# Nanobody design against a TraR/DksA family regulator

The target was a TraR/DksA family transcriptional regulator from a Verrucomicrobiota bacterium.

Target sequence: MKPAPNAIPSKWAWHHRTLLRLRKDLLKARDEHEHAARVPHERGGADLLDVAEDEVELRTLRAEMAQEDTELGEIEAALKRLQKGTYGICEVTGEPIAEARLRALPWTRLSKNAAVRLERANGRRPA

Starting nanobody, numbered sequentially along the chain: DVQLQASGGGSVQAGGSLRLSCVASQNISRFSSLGWYRQVPGSQRERVALIILRVPEYAGSVEGRFTISRDNAKNSIYLQMNNLKPEDSAVYYCRAMNDDDYWGQGTQVTVSS

Backbone model:
């Protein structure tokens, strides 16, 4: 007998396919940005404007890659929740996450209210 | 706080086209999901098209006829609606989401046979 213990329910089939498409898109974008960041820069001169422009470009690429890494992490965690059978349950409240919310944010682990409260506690408080 | 202003609705005959616009009061690049929903009186609001991160997604009833797009420089989301049918008649609402959830006030689309 070979069945996986956590077959993905048909109610989540769309969410599973969508998460896989998002992952594929993000991996492609991440690889392109990583390649662009590693290409040697040919410098025609060493003046301050050329150096400043190179630094801004590299910071932009690194910021984009950091954002993509964060998004990929959320998607991978959501795919694991699908496999474990815990997808669609708010991690803070234990209640089901609204279907409309999962359609728009298929990686979310939190209800709308829980996400807003968590963001306020983490993102708006001085250290 | 984000405000969304939808426009571009109107009356057209079946087979016609309309383009809806939705202008946000803040930079739309901050949202993880952007899109359009529609509602006929007495029914629940239904999804029409979303951009989820960068990937467009359409309801089956509109795929091939409608195109969602965005213009970050204008803080705007668009819905190009071609080959309109009477069943497309509804109030159309734009939506923007990250942890918060924001709705536009809606714009009426009426398609006559």
């Amino acid at each position: 007998m070979k069945p996986a213990p956590n077959a993905i329910p048909s109610k989540w089939a769309w969410h599973h396919r969508t998460l896989l498409r998002l992952r594929k898109d993000l991996l492609k974008a991440r690889d392109e940005h990583e390649h662009a960041a590693r290409v040697p820069h040919e410098r025609g001169g060493a003046d301050l404007l050329d150096v400043a422009e190179d630094e801004v470009e590299l910071r932009t690429l690194r910021a984009e890659m950091a954002q993509e890494d964060t998004e990929l992490g959320e998607i991978e965690a959501a795919l694991k929740r699908l496999q474990k059978g815990t997808y669609g349950i708010c991690e803070v409240t234990g209640e089901p996450i609204a279907e409309a919310r999962l359609r728009a944010l298929p990686w979310t682990r939190l209800s709308k209210n829980a996400a807003v409260r968590l963001e306020r506690a983490n993102g708006r408080r001085p250290a | 706080d984000v405000q969304l202003q939808a426009s571009g609705g109107g009356s057209v005959q079946a087979g016609g086209s309309l383009r809806l616009s939705c202008v946000a009061s803040q930079n739309i690049s901050r949202f993880s999901s952007l899109g359009w929903y529609r509602q006929v009186p007495g029914s629940q609001r239904e999804r029409v098209a979303l951009i989820i991160l960068r990937v467009p997604e359409y309801a089956g009833s509109v795929e091939g006829r409608f195109t969602i797009s965005r213009d970050n420089a204008k803080n705007s989301i668009y819905l190009q609606m071609n080959n309109l049918k009477p069943e497309d008649s509804a109030v159309y609402y734009c939506r923007a989401m990250n942890d918060d959830d924001y709705w536009g006030q809606g714009t009426q689309v009426t398609v006559s046979s």

All structures and binding outcomes here were computed predictions, not experimental measurements.

## 1. M97E

Met97, in the binder's CDR3, packed against the target's Ala104. With M97E introduced, predicted affinity rose, and the variant became the template. Glu97 lay against target Leu105 instead. An acid may have suited the basic surroundings of target Arg101 and Arg103, although no salt bridge appeared.

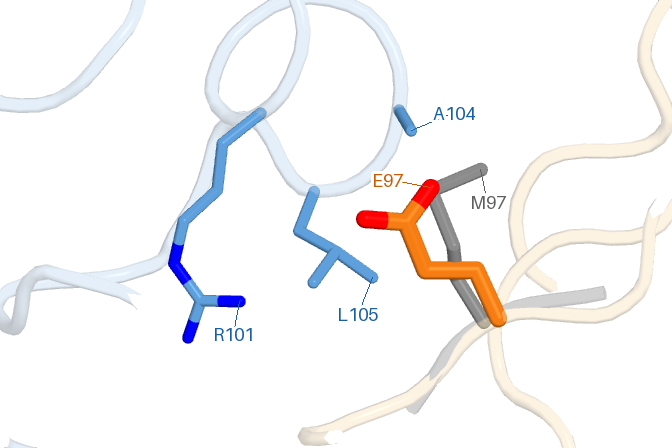
M97E near target Arg101, Ala104 and Leu105, with the old side chain gray, the new one orange and target residues blue. These views use one predicted model apiece and draw its polar contacts as dashes; the text goes by what most predictions agree on, which may be fewer bonds.

## 2. E57M

Glu57 in CDR2 rested against target Trp14 and hydrogen-bonded to it. E57M sharply weakened predicted binding and was dropped. No reliable pose emerged, perhaps because methionine could not replace the carboxylate as a hydrogen-bond acceptor.

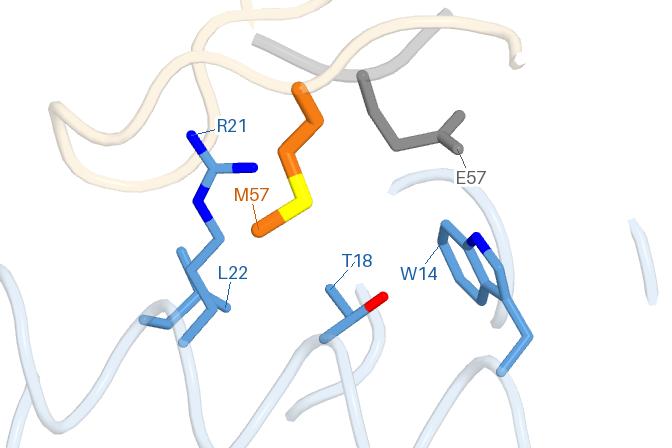
E57M with target Trp14, Thr18, Arg21 and Leu22.

## 3. S33M/N98I

Ser33 in CDR1 sat against target Ala104 and hydrogen-bonded to its backbone, while Asn98 in CDR3 only grazed target Arg101 and Leu105. The binder bearing S33M/N98I was predicted to engage the target far less tightly than the template. It could not be placed with confidence. Methionine may have crowded the serine's site, but either change could have been responsible.

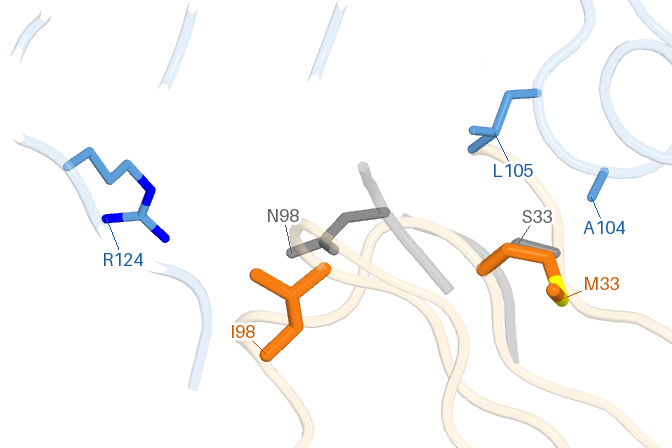
S33M/N98I laid onto the template's pose, with target Ala104, Leu105 and Arg124.

## 4. Y102V

Tyr102, at the end of CDR3, had no lasting contact with the target. Grafting Y102V onto the template improved its predicted grip, and the change was kept. Val102 made no steady contact either, so the contacts did not explain the gain.

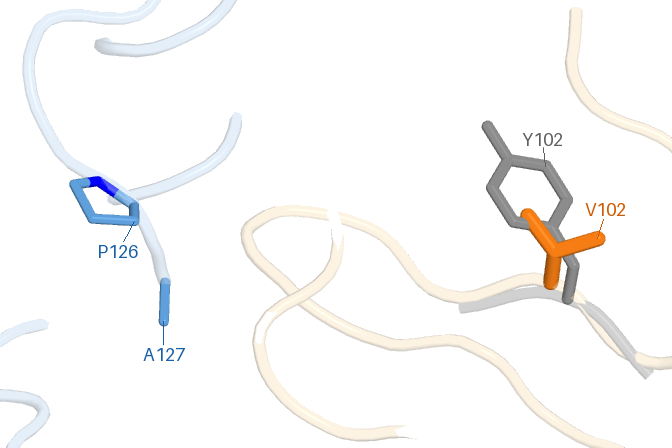
Y102V with target Pro126 and Ala127.

## 5. N98V/D99I

Binder Asn98 brushed target Arg101 and Leu105, and Asp99 lay against target Ala115 and the like-charged Glu119. Relative to the template, N98V/D99I greatly reduced predicted binding. The complex had no dependable pose. Two adjacent β-branched, hydrophobic residues may have distorted CDR3 or suited its charged surroundings poorly.

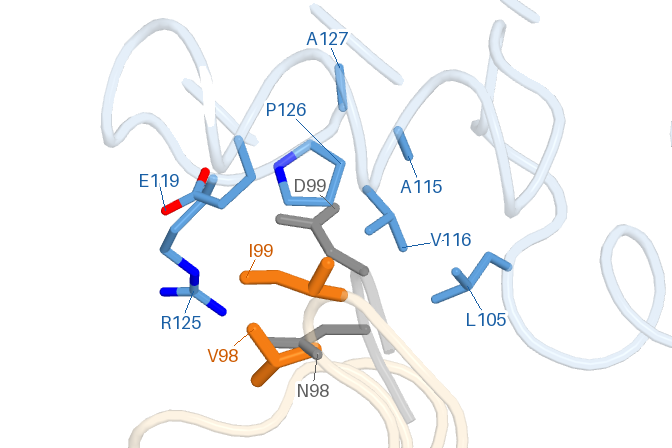
N98V/D99I near target Leu105, Ala115, Val116 and Glu119.

## 6. R30Q/D99E

Arg30 in CDR1 had no consistent target contact, and binder Asp99 still met target Ala115 and Glu119. For the R30Q/D99E variant, predicted affinity fell, so the template stayed. Gln30 found no partner, and Glu99 only skimmed target Arg101, Lys112 and Glu119. The longer acid may have cost packing while keeping the repulsion, though its effect was not isolated.

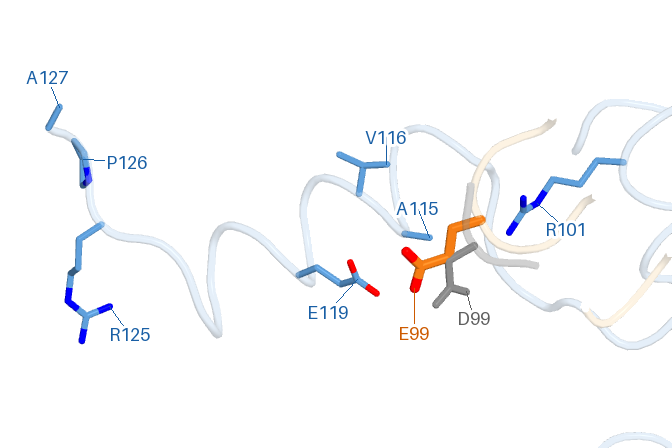
D99E near target Arg101, Ala115, Val116 and Glu119.

## 7. L50Y/E57D

In CDR2, Leu50 lightly touched target Arg103 and Ala104, while Glu57 lay against target Trp14 and formed a salt bridge with Arg21. With L50Y/E57D introduced, predicted affinity rose, and this became the template.

Tyr50 packed against Ala104. Asp57 kept both of the glutamate's contacts and hydrogen-bonded to Trp14. Elsewhere, the binder's framework Arg47 gained a hydrogen bond to the target's Arg103 backbone, Arg54 settled against target Asp25, and Glu97 left target Leu105. CDR2 seemed to fit more closely, but neither change could be credited alone.

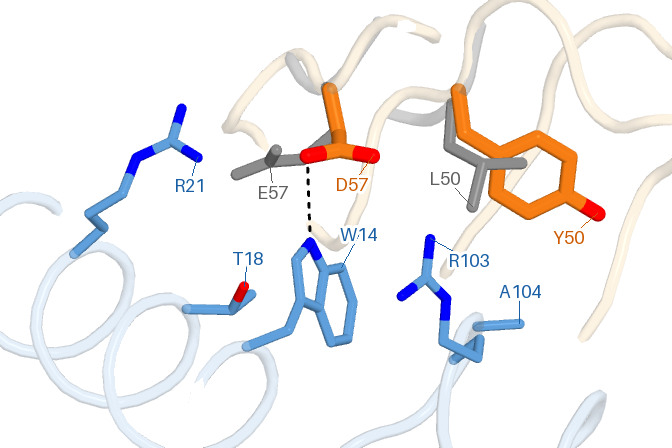
L50Y/E57D with target Trp14, Thr18, Arg21, Arg103 and Ala104.

## 8. I52P

Ile52 in CDR2 nestled among target Trp14, Leu22, Pro106 and Trp107. I52P severely weakened predicted binding and was discarded. No credible pose remained. Proline restricts the backbone and lacks an amide hydrogen, so it probably disturbed the loop facing this hydrophobic patch.

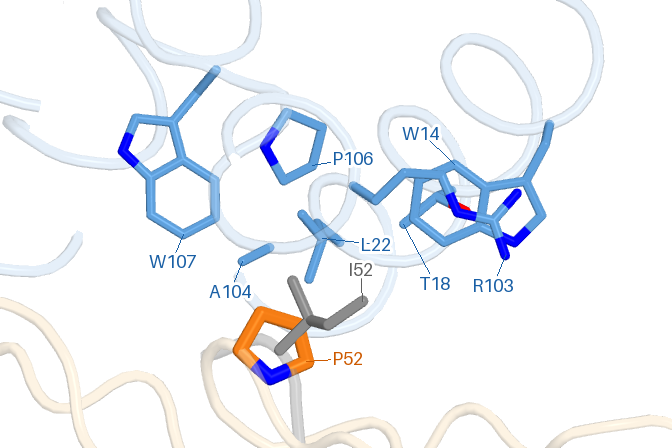
I52P laid onto the template's pose, with target Trp14, Leu22, Pro106 and Trp107.

## 9. Y50D

The binder's Tyr50 rested on target Ala104. The binder bearing Y50D was predicted to engage the target much less tightly than the template.

Asp50 and Asp57 both formed salt bridges with target Arg103, and Glu97 paired with target Arg101 and returned to Leu105. However, the hydrogen bonds from binder Arg47 and Asp57 to target Arg103 and Trp14 disappeared, as did Arg54's packing on target Asp25. The added charge may have pulled CDR2 out of position, outweighing the new ion pairs.

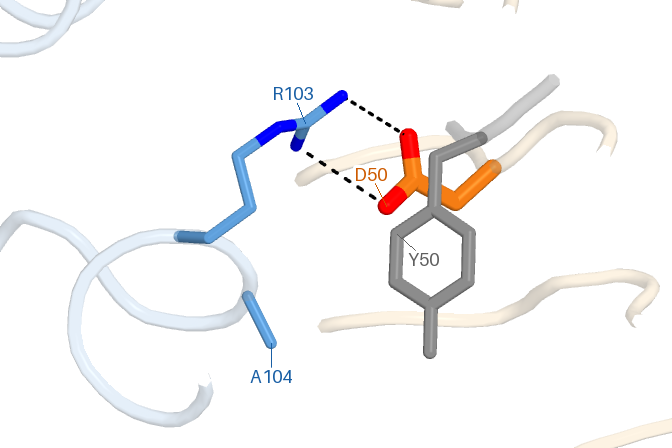
Y50D with target Arg103 and Ala104.

## 10. Y50V

Valine next replaced the same tyrosine beside target Ala104. Grafting Y50V onto the template left its predicted grip essentially unchanged, and Tyr50 was retained. Val50 had no steady contact. Binder Ser33 lost its hydrogen bond to Ala104, while Asp99 gained a salt bridge with target Arg101. The aromatic ring therefore appeared dispensable when its replacement was uncharged.

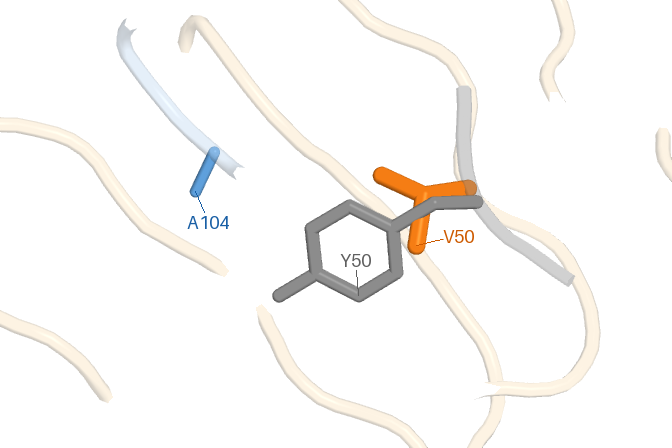
Y50V with target Ala104.

## 11. I52L/R54G

Binder Ile52 occupied the hydrophobic patch around target Trp14 and Trp107, and Arg54 both packed against and formed a salt bridge with target Asp25. Relative to the template, I52L/R54G reduced predicted binding drastically. The pose became uncertain. Glycine removed the ion pair and may have loosened CDR2, but this variant alone could not separate the two changes.

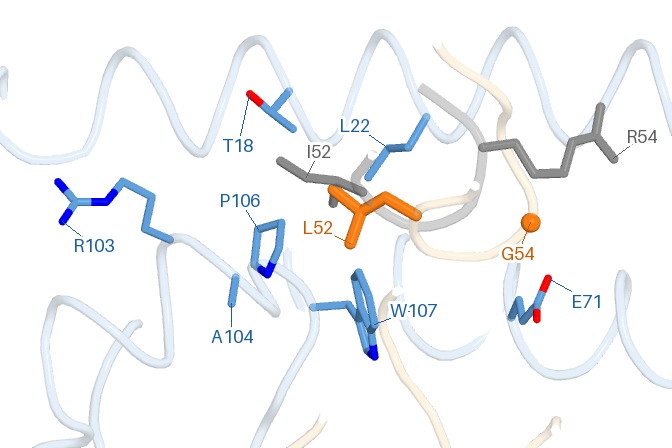
I52L/R54G near target Leu22, Glu71, Pro106 and Trp107.

## 12. P56A

Pro56 in CDR2 hydrogen-bonded through its backbone to target Arg21. For the P56A variant, predicted affinity fell steeply, and the proline stayed. There was no trustworthy pose. Alanine offers the same carbonyl, so the likelier loss was the rigidity that proline gave the loop.

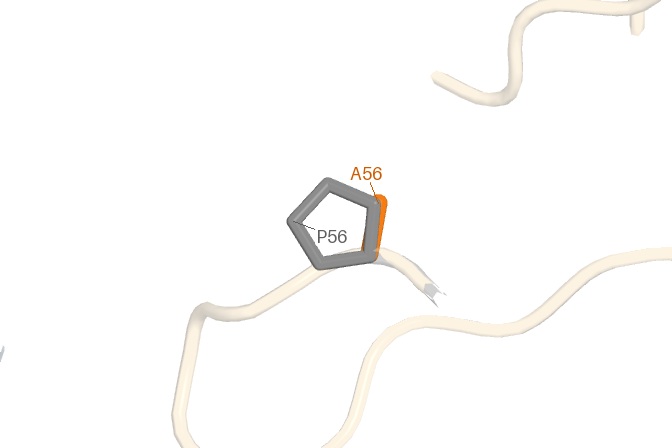
P56A laid onto the template's pose, with no target residue close enough to be drawn.

## 13. S33G

Binder Ser33 touched target Ala104 and hydrogen-bonded to its backbone. With S33G introduced, predicted affinity dropped sharply, and the change was rejected. The binder had no well-defined placement. Since Y50V had lost that hydrogen bond without penalty, reduced packing or a more flexible CDR1 probably contributed.

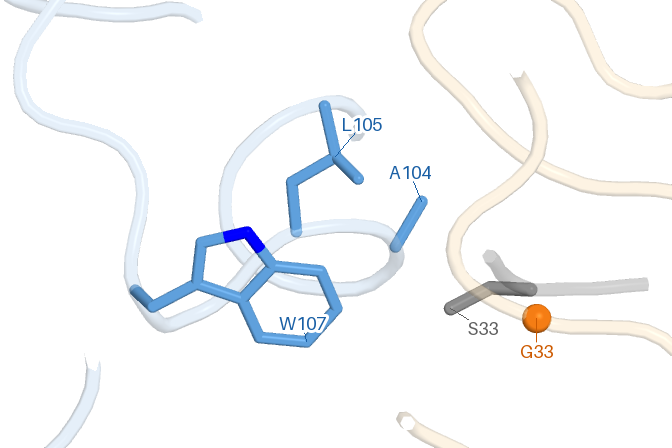
S33G with target Ala104, Leu105 and Trp107.

## 14. D57M

Binder Asp57 packed against and hydrogen-bonded to target Trp14, and paired with Arg21. D57M weakened predicted binding and was not kept.

Met57 lay against target Thr18, Arg21 and Leu22. Binder Glu97 gained contact with target Ala104, and Asp99 a salt bridge with Arg101. However, binder Ser33 lost its hydrogen bond to Ala104, Tyr50 its packing there, and Arg54 its packing on target Asp25. Together with E57M, this suggested that hydrophobic contact could not replace the acid's polar interactions.

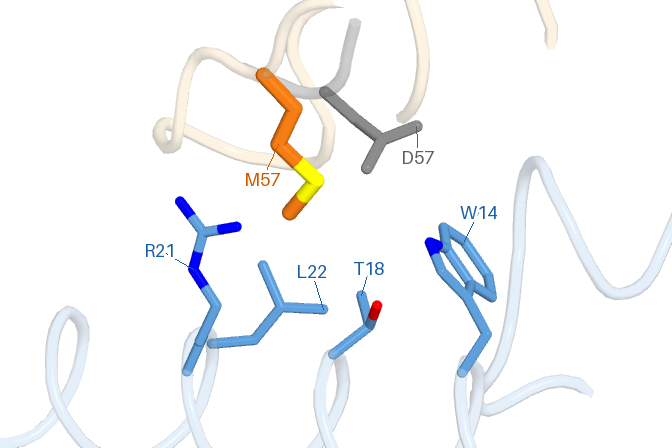
D57M with target Trp14, Thr18, Arg21 and Leu22.

## 15. I52L

Binder Ile52, which contacted target Trp14, Leu22, Pro106 and Trp107, was changed alone. The binder bearing I52L was predicted to engage the target about as tightly as the template, which kept its isoleucine. Leu52 shifted to target Ala104 and Pro106, so the site apparently accepted another aliphatic shape. This pointed to R54G, alone or in combination, as the problem in variant 11.

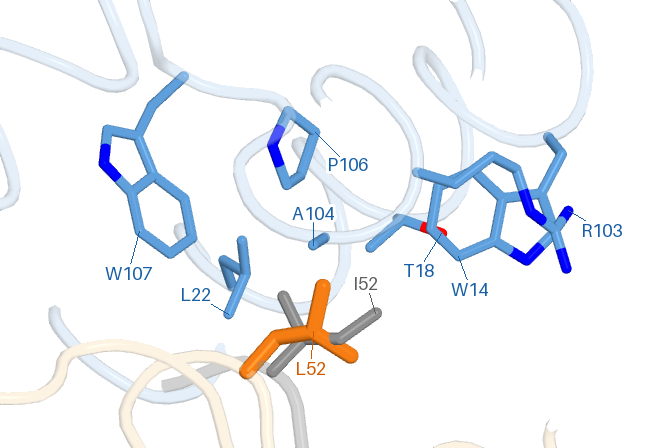
I52L near target Trp14, Leu22, Ala104, Pro106 and Trp107.

## 16. R30K

Binder Arg30 lay near the like-charged target Arg125. Grafting R30K onto the template made no real difference to its predicted grip, and the change was not adopted. Lys30 had no stable contact, and binder Pro56 lost its hydrogen bond to target Arg21. Position 30 seemed peripheral.

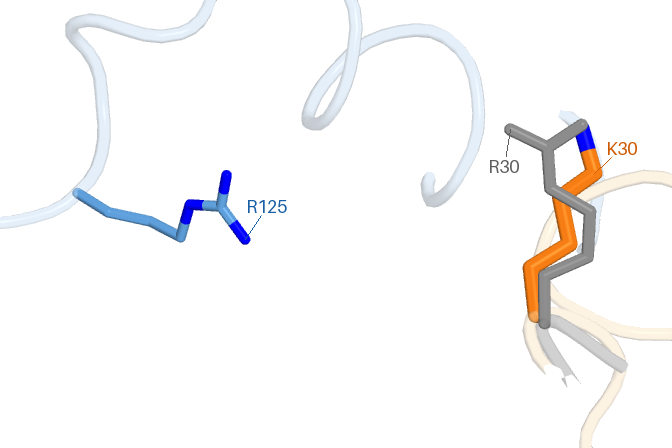
R30K with target Arg125.

## Final design

The best design was variant 7, carrying L50Y/E57D/M97E/Y102V. It had a confidently modelled interface and was predicted to bind far better than the starting nanobody.

Final sequence: DVQLQASGGGSVQAGGSLRLSCVASQNISRFSSLGWYRQVPGSQRERVAYIILRVPDYAGSVEGRFTISRDNAKNSIYLQMNNLKPEDSAVYYCRAENDDDVWGQGTQVTVSS

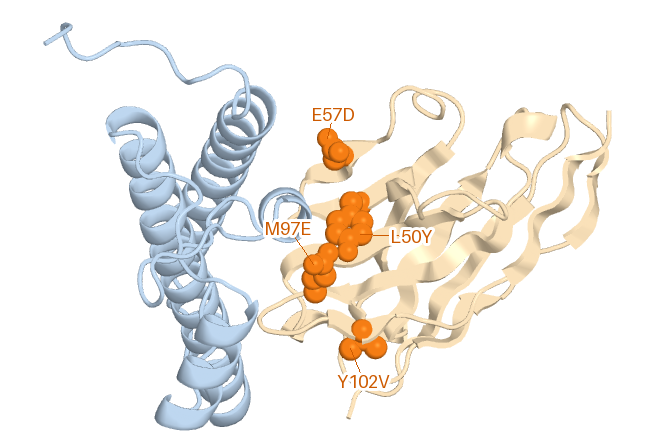
The final complex, with the target pale blue, the binder pale orange and the side chains that differ from the start as orange spheres.

## What the predictions favored

CDR2 carried most of the interface. The predictions favored an aliphatic residue at binder position 52, facing the target's Trp14, Leu22, Pro106 and Trp107 patch, with binder Ser32, Leu53 and Val55 packing alongside. They also favored Arg54 opposite target Asp25, proline at 56, and an acid at 57 for target Trp14 and Arg21.

Beside target Ala104, the preference was for serine at binder position 33 and an uncharged residue at 50. In CDR3, Glu97 and Val102 helped without steady contacts in the final model, while Asp100 and Asp101 formed salt bridges with target Lys112.

The changes to avoid were proline at 52, alanine at 56, methionine at 57, aspartate at 50, glycine at 33 and probably at 54, and a hydrophobic pair at 98 and 99. Extra salt bridges did not raise predicted affinity when established CDR2 contacts were lost.